Mutations in a minibinder designed against a Paenibacillus histidine kinase

The target was a histidine kinase from Paenibacillus.

Target sequence: MRYYTSIIYEKSKNLDRLVNELFEYVRTKNPKLTLHKEKINMTRLLQQLAAQYIPELKANRMEARLSLPGREVWLYADAEKLVRVYENIINNALRYGADGKWLDIRLQEDEKGICIEIKNYGKPIPKHSLPYVFERFYRADEARTEEGSGLGLAIAKNIVELHQGEIWVKSDESGTAFFTLFERENIDER

Starting binder sequence: NYEKLLKELYKIAVQLSKYKNEIKEYYRQGKYEKALEVYNKFEKLYKKALEVIRKIEEEEKKN

A model of the two together, with the target as the first chain:
Amino acid sequence: MRYYTSIIYEKSKNLDRLVNELFEYVRTKNPKLTLHKEKINMTRLLQQLAAQYIPELKANRMEARLSLPGREVWLYADAEKLVRVYENIINNALRYGADGKWLDIRLQEDEKGICIEIKNYGKPIPKHSLPYVFERFYRADEARTEEGSGLGLAIAKNIVELHQGEIWVKSDESGTAFFTLFERENIDER
Amino acid sequence: NYEKLLKELYKIAVQLSKYKNEIKEYYRQGKYEKALEVYNKFEKLYKKALEVIRKIEEEEKKN
Repeated sequence: MRYYTSIIYEKSKNLDRLVNELFEYVRTKNPKLTLHKEKINMTRLLQQLAAQYIPELKANRMEARLSLPGREVWLYADAEKLVRVYENIINNALRYGADGKWLDIRLQEDEKGICIEIKNYGKPIPKHSLPYVFERFYRADEARTEEGSGLGLAIAKNIVELHQGEIWVKSDESGTAFFTLFERENIDER
Repeated sequence: NYEKLLKELYKIAVQLSKYKNEIKEYYRQGKYEKALEVYNKFEKLYKKALEVIRKIEEEEKKN
């Protein structure tokens, strides 16, 4: 009894997440999906998100460091979907970056747009895996079948591209940084 | 084609949700051996879903 109970309990913890991520992937590929864009305070969103992760970061012996501009940065986007993007990126950093202490979150606005960088200092992503980090669902199950699906980054990419943005990663011995870039829209009376 | 693959993935997701519900129900009933049997079916089908996703991503690169 305890043997089967322990095995099934551990295996079943992820079932809801795996199924939900699969439906989310399908939904984000649906051409009928409409974004509910609004003017959002990106500075405040990142602050709130970092605060929400404090317990989980502490449990992994990590600490967030925010680098935000002196002014609040605004973006025309779907708030719920953007939260989902950064949740997926941060969850990735918690799983693969726990050997490093820091989770750096940087927000920058310039002529090219609004860029968010999330960097961890754990083991770098192997160079042969870098081209596939947003496409590695086929191989993500080899090492972590019980804890992760590998779909989180694919979902984040789908959402960013629905916003006409870009997402990419840089990883080497100095850390792993995920970037999202959104164009600066005229936040006038539109 | 892309649309056919997406429909296939959706059908797989629906079946996985059914397996999930079966696993939880067997677990609630204390039928842990049966729950594990359904979990093995779930895992096999989930791997197929990942293969379909890979094909979807490949189709997107063609356009």

All structures and effects described here were computed predictions, and none was confirmed by experiment.

The first variant changed the binder's tyrosine 32 to phenylalanine, isoleucine 53 to valine, arginine 54 to glycine and glutamate 57 to glutamine. Tyr32 had touched target Met1, Tyr4 and Thr5, Ile53 had touched target Tyr25 and Phe137, and Arg54 had grazed target Tyr138. Glu57 had bonded with target Tyr25 and Lys29 but lay near the acidic target Glu135. The set was computed to be favorable and became the running best. Gln57 rested against target Glu135 and hydrogen-bonded to the backbone of Phe134, while Val53 kept target Tyr25. Relief of charge repulsion was a plausible reason, although no mutation was tested alone.

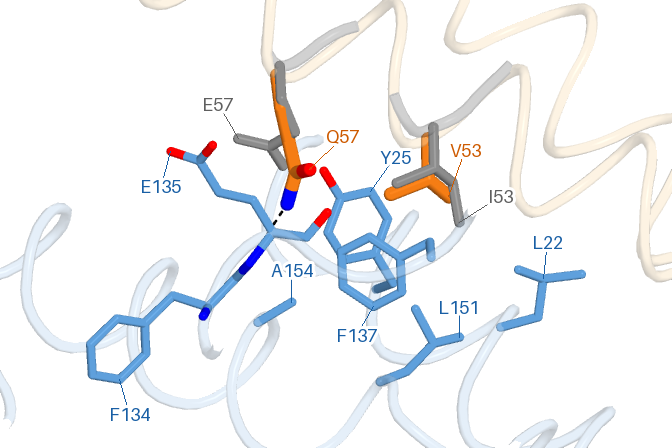
Glutamate 57 to glutamine and isoleucine 53 to valine near target Tyr25, Phe134 and Glu135, with old side chains gray, new ones orange and target residues blue. Dashes in these pictures mark polar contacts in a single prediction; only those that persist from model to model count as bonds in the text.

The next variant changed tyrosine 2 to phenylalanine, glutamate 33 to asparagine, alanine 49 to phenylalanine and glutamate 60 to lysine. Glu33 had touched target Tyr4 and Ala49 target Leu22, while Glu60 had formed a salt bridge with target Lys29, which Tyr2 grazed. This combination was computed to be unfavorable. Phe49 reached target Val26, and Lys60 paired with target Glu161 but stayed near Lys29, where repulsion may have outweighed the gains.

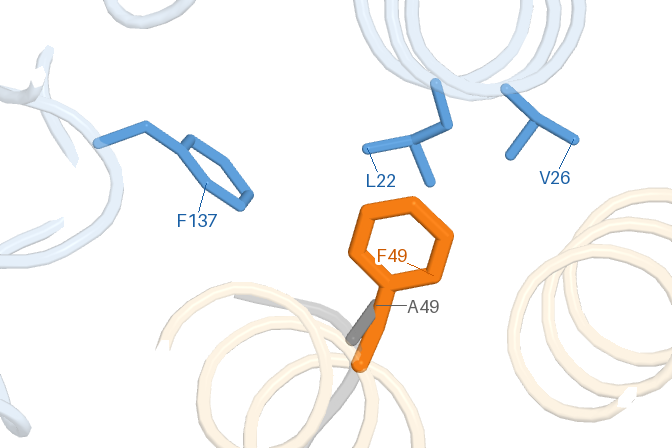
Alanine 49 to phenylalanine, with target Leu22, Val26 and Phe137.

Tyrosine 2 to lysine and glutamate 60 to aspartate revisited the same positions beside target Lys29. Computed to be favorable, both were carried into the running best. Lys2 made no lasting contact, and Asp60 preserved the salt bridge. The shorter acid may have held that pairing with less loss of flexibility, but the contacts did not reveal which mutation mattered.

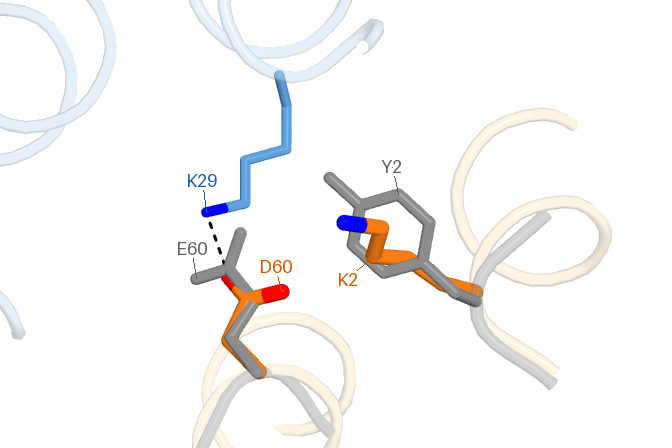
Glutamate 60 to aspartate and tyrosine 2 to lysine, with target Lys29.

Leucine 36 to glycine was paired with glutamine 57 to tyrosine. Leu36 had only brushed target Ile7, Ile8 and Lys11, whereas Gln57 had supplied the hydrogen bond to target Phe134. The computed effect was about neutral, and the running best was retained. Tyr57 lost the bond but still lay against target Glu135, suggesting that an uncharged residue there mattered more than the bond itself.

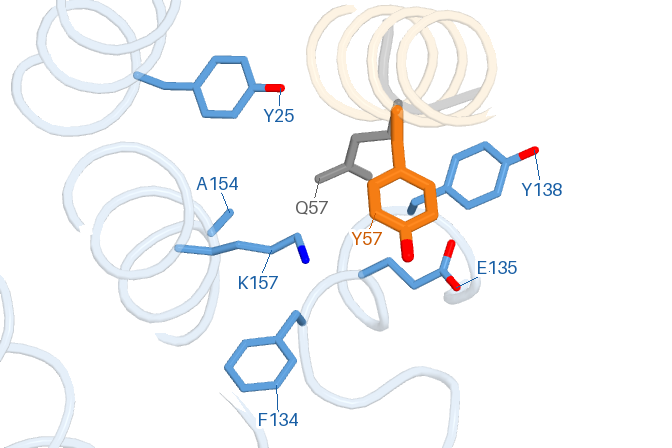
Glutamine 57 to tyrosine, near target Tyr25, Phe134 and Glu135.

Another variant combined serine 17 to valine with a reversion, glutamine 57 to glutamate. Ser17 had lightly touched target Val19 and Phe23, and Gln57 had engaged target Phe134 and Glu135. The pair was computed to be unfavorable. Val17 met target Phe23, while Glu57 regained its bonds to target Tyr25 and Lys29 and again faced the like charge of Glu135. That repulsion probably cost more than the bonds repaid, though Val17 could have contributed.

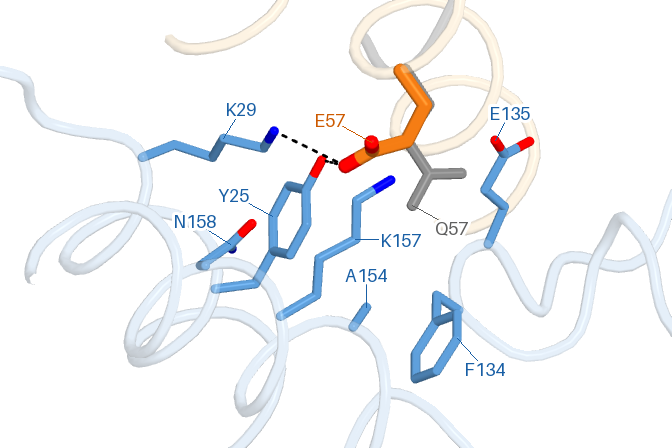
Glutamine 57 to glutamate, among target Tyr25, Lys29 and Glu135.

Leucine 6 to phenylalanine, tyrosine 10 to phenylalanine, leucine 36 to isoleucine and lysine 61 to valine came next. Leu6 had touched target Lys29, Tyr10 target Phe23 and Leu36 the edge of target Ile8, and Lys61 had formed a salt bridge with target Glu135. Together they were computed to be strongly unfavorable. Both phenylalanines kept the old partners and Ile36 settled against target Tyr4 and Ile8, but Val61 made no stable contact. The lost salt bridge was one likely cost.

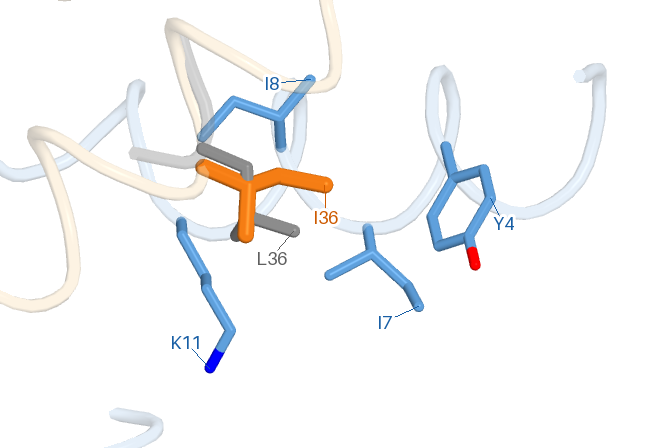
Leucine 36 to isoleucine, with target Tyr4, Ile7, Ile8 and Lys11.

The following variant changed leucine 6 to tryptophan, phenylalanine 32 to tryptophan, glutamate 43 to tyrosine and tyrosine 46 to methionine. On the target, Leu6 had contacted Lys29, Phe32 had covered Met1 and Tyr4, and Tyr46 had covered Leu18 and Leu22; Glu43 had no steady partner. The result was computed to be highly unfavorable. Trp6 added target Tyr25 and Val26, but Trp32 shifted to target Thr5 and Met46 scarcely reached target Leu18. Uncovering the target's leucines may have contributed.

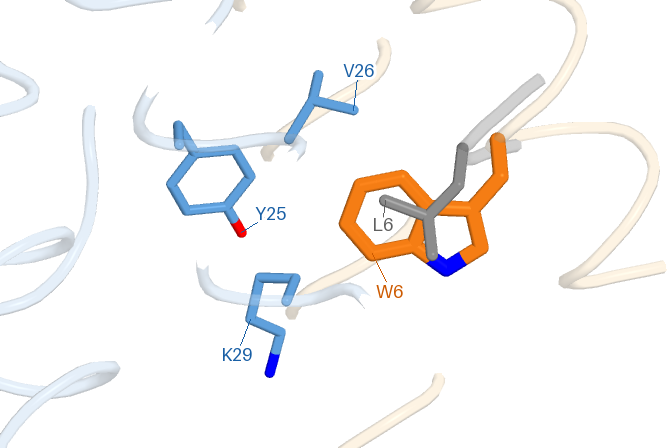
Leucine 6 to tryptophan, beside target Tyr25, Val26 and Lys29.

Serine 17 to isoleucine was tried with phenylalanine 42 to leucine. Ser17 had skirted target Val19 and Phe23, and Phe42 had spanned target Leu15, Leu18 and Val19. A strongly unfavorable effect was computed. Ile17 pressed closer to its partners, but Leu42 reached only target Leu15, and binder Val14 lost target Phe23. Leucine was probably too small to replace the ring, and isoleucine may have displaced its neighbors.

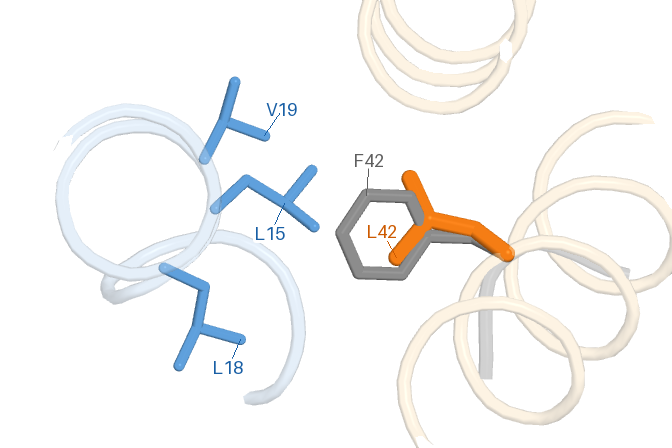
Phenylalanine 42 to leucine, with target Leu15, Leu18 and Val19.

Tyrosine 27 to tryptophan, lysine 47 to phenylalanine, isoleucine 56 to aspartate and glutamate 58 to tryptophan were made together. Tyr27 had touched target Ile8 and Ile56 target Lys29, Glu58 had lain near target Glu135, and Lys47 had been free. The variant was computed to be roughly neutral and was not kept. Trp27 added target Thr5 and Tyr9, and Asp56 bonded with target Tyr25 and Lys29. These extra contacts left the lack of improvement unexplained.

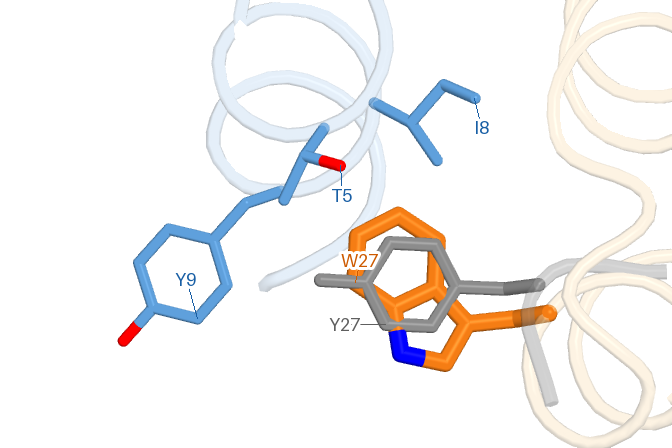
Tyrosine 27 to tryptophan, near target Thr5, Ile8 and Tyr9.

A further variant changed leucine 16 to lysine, leucine 36 to methionine, lysine 47 to histidine and glutamine 57 to methionine. Leu16 had grazed target Val19 and Leu22, and of the others only Gln57, at target Phe134 and Glu135, had made firm contact. This set was computed to be very unfavorable. The binder shifted, with Lys16 pairing with target Asp16 and Met57 meeting target Tyr25 and Arg136. Binder Leu6, Leu9 and Tyr10 lost contacts, so the new salt bridge may have come at the expense of packing along the first helix.

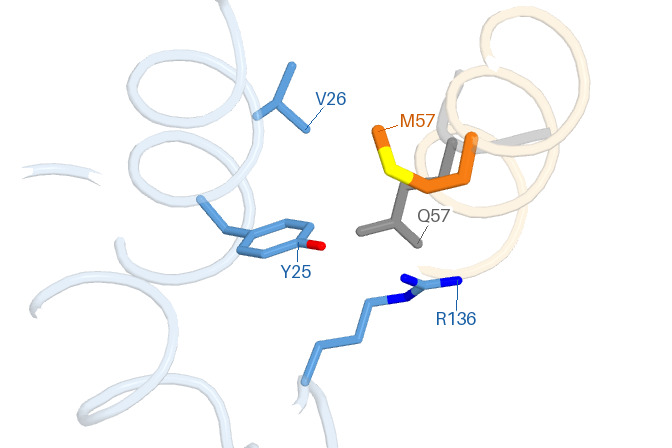
Glutamine 57 to methionine near target Tyr25, Val26 and Arg136, with the old binder laid onto the new pose.

Alanine 13 to leucine accompanied alanine 35 to glycine, lysine 47 to tyrosine and lysine 61 to aspartate. Ala13 had touched target Phe23, Ala35 had brushed target Ile8, and Lys61, unlike the free Lys47, had paired with target Glu135. The outcome was computed to be strongly unfavorable. Leu13 spread over target Leu22, Phe23 and Val26, while binder Tyr10 and Val14 lost Phe23, suggesting crowding. Asp61 probably repelled target Glu135, and glycine may have loosened the second helix.

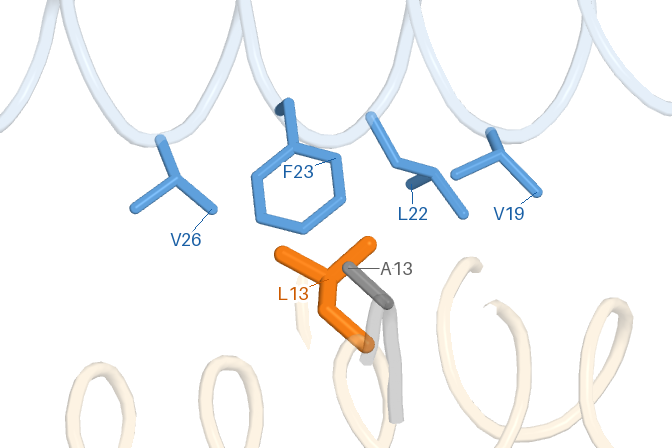
Alanine 13 to leucine, among target Val19, Leu22, Phe23 and Val26.

Next came lysine 20 to histidine, lysine 24 to arginine, glutamate 43 to histidine and leucine 50 to phenylalanine. Both lysines had formed salt bridges with target Asp16, Leu50 had touched target Leu151, and Glu43 had been free. These were computed to be highly unfavorable. Phe50 gained target Arg136, Phe137, Ser149 and Gly150, but both salt bridges disappeared, which plausibly outweighed the added packing.

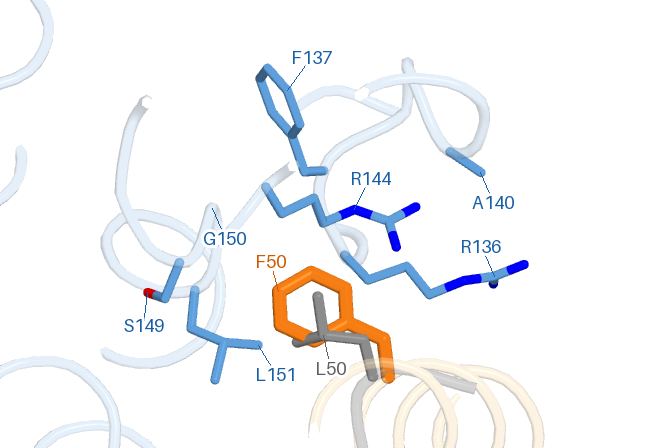
Leucine 50 to phenylalanine, with target Arg136, Phe137 and Leu151.

Leucine 6 to phenylalanine and lysine 24 to arginine were then combined with phenylalanine 32 to methionine and tyrosine 46 to phenylalanine. Their target partners had included Lys29, Asp16, Met1 and Leu22, respectively. The computed effect was very unfavorable. Arg24 kept the salt bridge this time, but Met32 left target Met1 for Thr5 and Ile8, and Phe46 lost target Leu22. These modest rearrangements did not explain so large an effect.

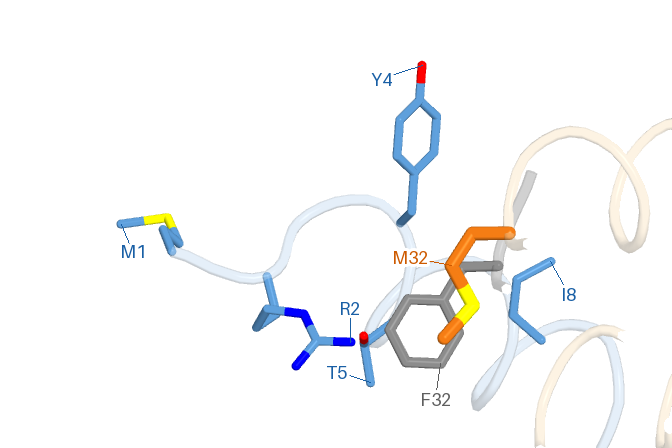
Phenylalanine 32 to methionine, near target Met1, Tyr4, Thr5 and Ile8.

Lysine 47 to leucine and isoleucine 56 to tryptophan replaced a free residue and one resting on target Lys29, respectively. The pair was computed to be unfavorable. Trp56 still touched that lysine, but binder Asp60 lost its salt bridge and Gln57 its hydrogen bond. The bulky ring may have disturbed these neighboring polar interactions.

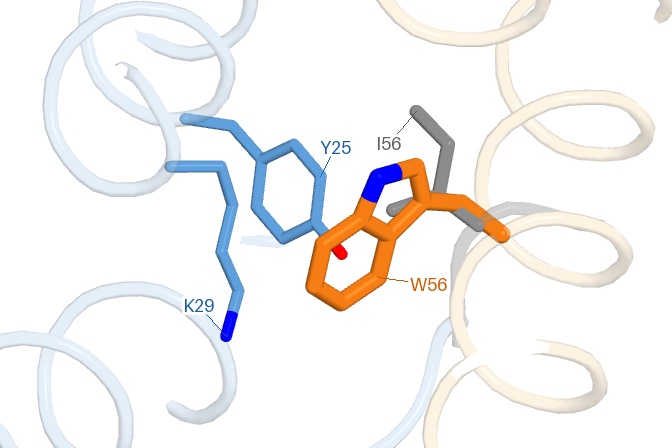
Isoleucine 56 to tryptophan, beside target Tyr25 and Lys29.

Leucine 6 to tyrosine and leucine 50 to asparagine altered the side chains lying against target Lys29 and Leu151, respectively. This variant was computed to be strongly unfavorable. Tyr6 kept its partner, while Asn50 left target Leu151 for Phe137 and a hydrogen bond to Arg136. An amide may have been a poor substitute for hydrophobic packing, although every variant with a ring at binder position 6 had fared similarly.

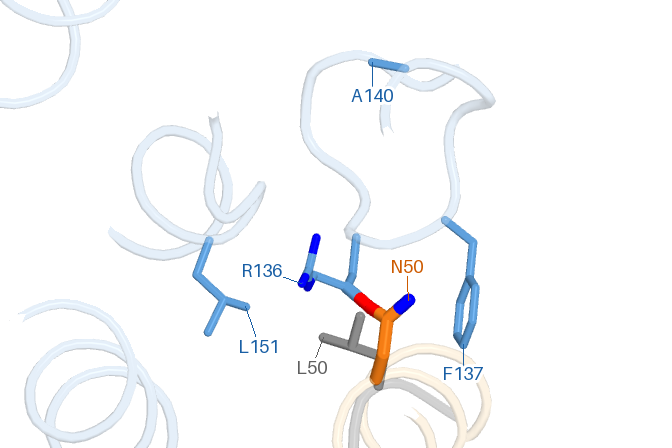
Leucine 50 to asparagine, with target Arg136, Phe137 and Leu151.

Isoleucine 23 to methionine was paired with valine 53 to phenylalanine. Ile23 had touched target Leu15, and Val53 target Tyr25. An unfavorable effect was computed. Met23 added target Ile8 and Ser12, and Phe53 extended to target Glu135, Arg136, Leu151 and Ala154. Binder Gln57 switched its hydrogen bond from target Phe134 to Tyr25, perhaps a sign that the ring crowded this site.

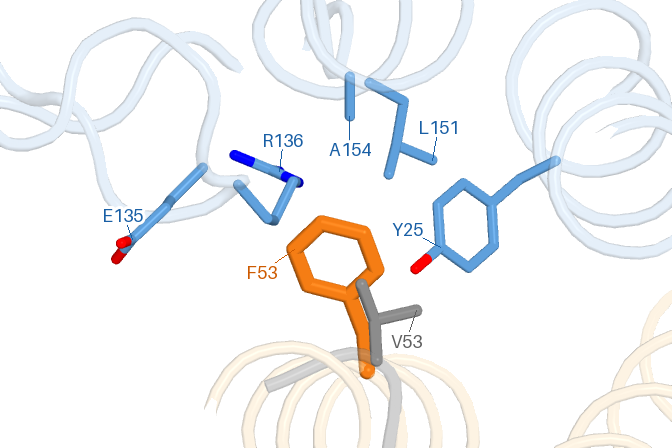
Valine 53 to phenylalanine, among target Tyr25, Glu135, Arg136 and Leu151.

Leucine 50 to tyrosine and valine 53 to threonine placed hydroxyl groups at positions that had contacted target Leu151 and Tyr25. They were computed to be unfavorable. Tyr50 lay against target Arg136 and Phe137 instead, Thr53 kept its partner, and binder Gln57 lost its hydrogen bond. Compact, nonpolar side chains probably suited this surface better.

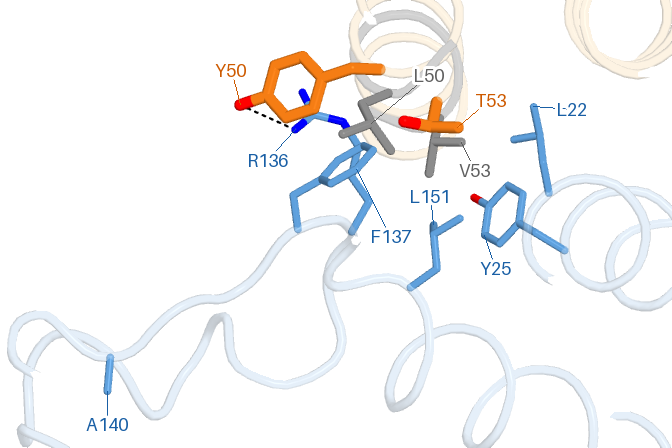
Leucine 50 to tyrosine and valine 53 to threonine, near target Tyr25, Arg136, Phe137 and Leu151.

The best design overall was the third variant, computed to be far more favorable than the start, with a confidently predicted interface. It carried tyrosine 2 to lysine, tyrosine 32 to phenylalanine, isoleucine 53 to valine, arginine 54 to glycine, glutamate 57 to glutamine and glutamate 60 to aspartate.

Final binder sequence: NKEKLLKELYKIAVQLSKYKNEIKEYYRQGKFEKALEVYNKFEKLYKKALEVVGKIQEEDKKN

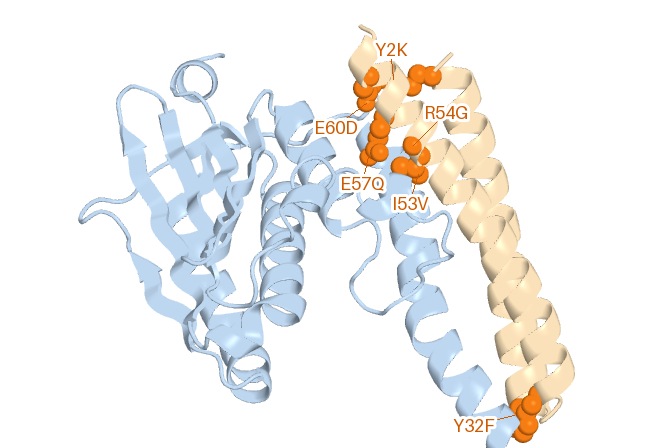
The final complex, with the target pale blue, the binder pale orange and side chains that differ from the start as orange spheres.

The predictions favored a binder that covered the target's hydrophobic stripe of Leu15, Leu18, Val19, Leu22 and Phe23, using aromatic Tyr39, Phe42 and Tyr46 and a small Ala13 flanked by Tyr10 and Val14. Compact aliphatic residues were preferred at binder positions 6, 50 and 53. Around this core, the predictions favored complementary charges: binder Lys20 and Lys24 at target Asp16, binder Asp60 at target Lys29, and binder Lys61 at target Glu135, with an uncharged residue at binder position 57.

Because mutations were always combined, these preferences remained inferences. The predictions argued against acids at binder positions 57 and 61, a positive charge at 60, rings at 6, 50, 53 and 56, larger residues at 13 and 17, and the loss of rings at 42 and 46. Added contacts were repeatedly computed to be no compensation for disturbed packing or broken charge pairs.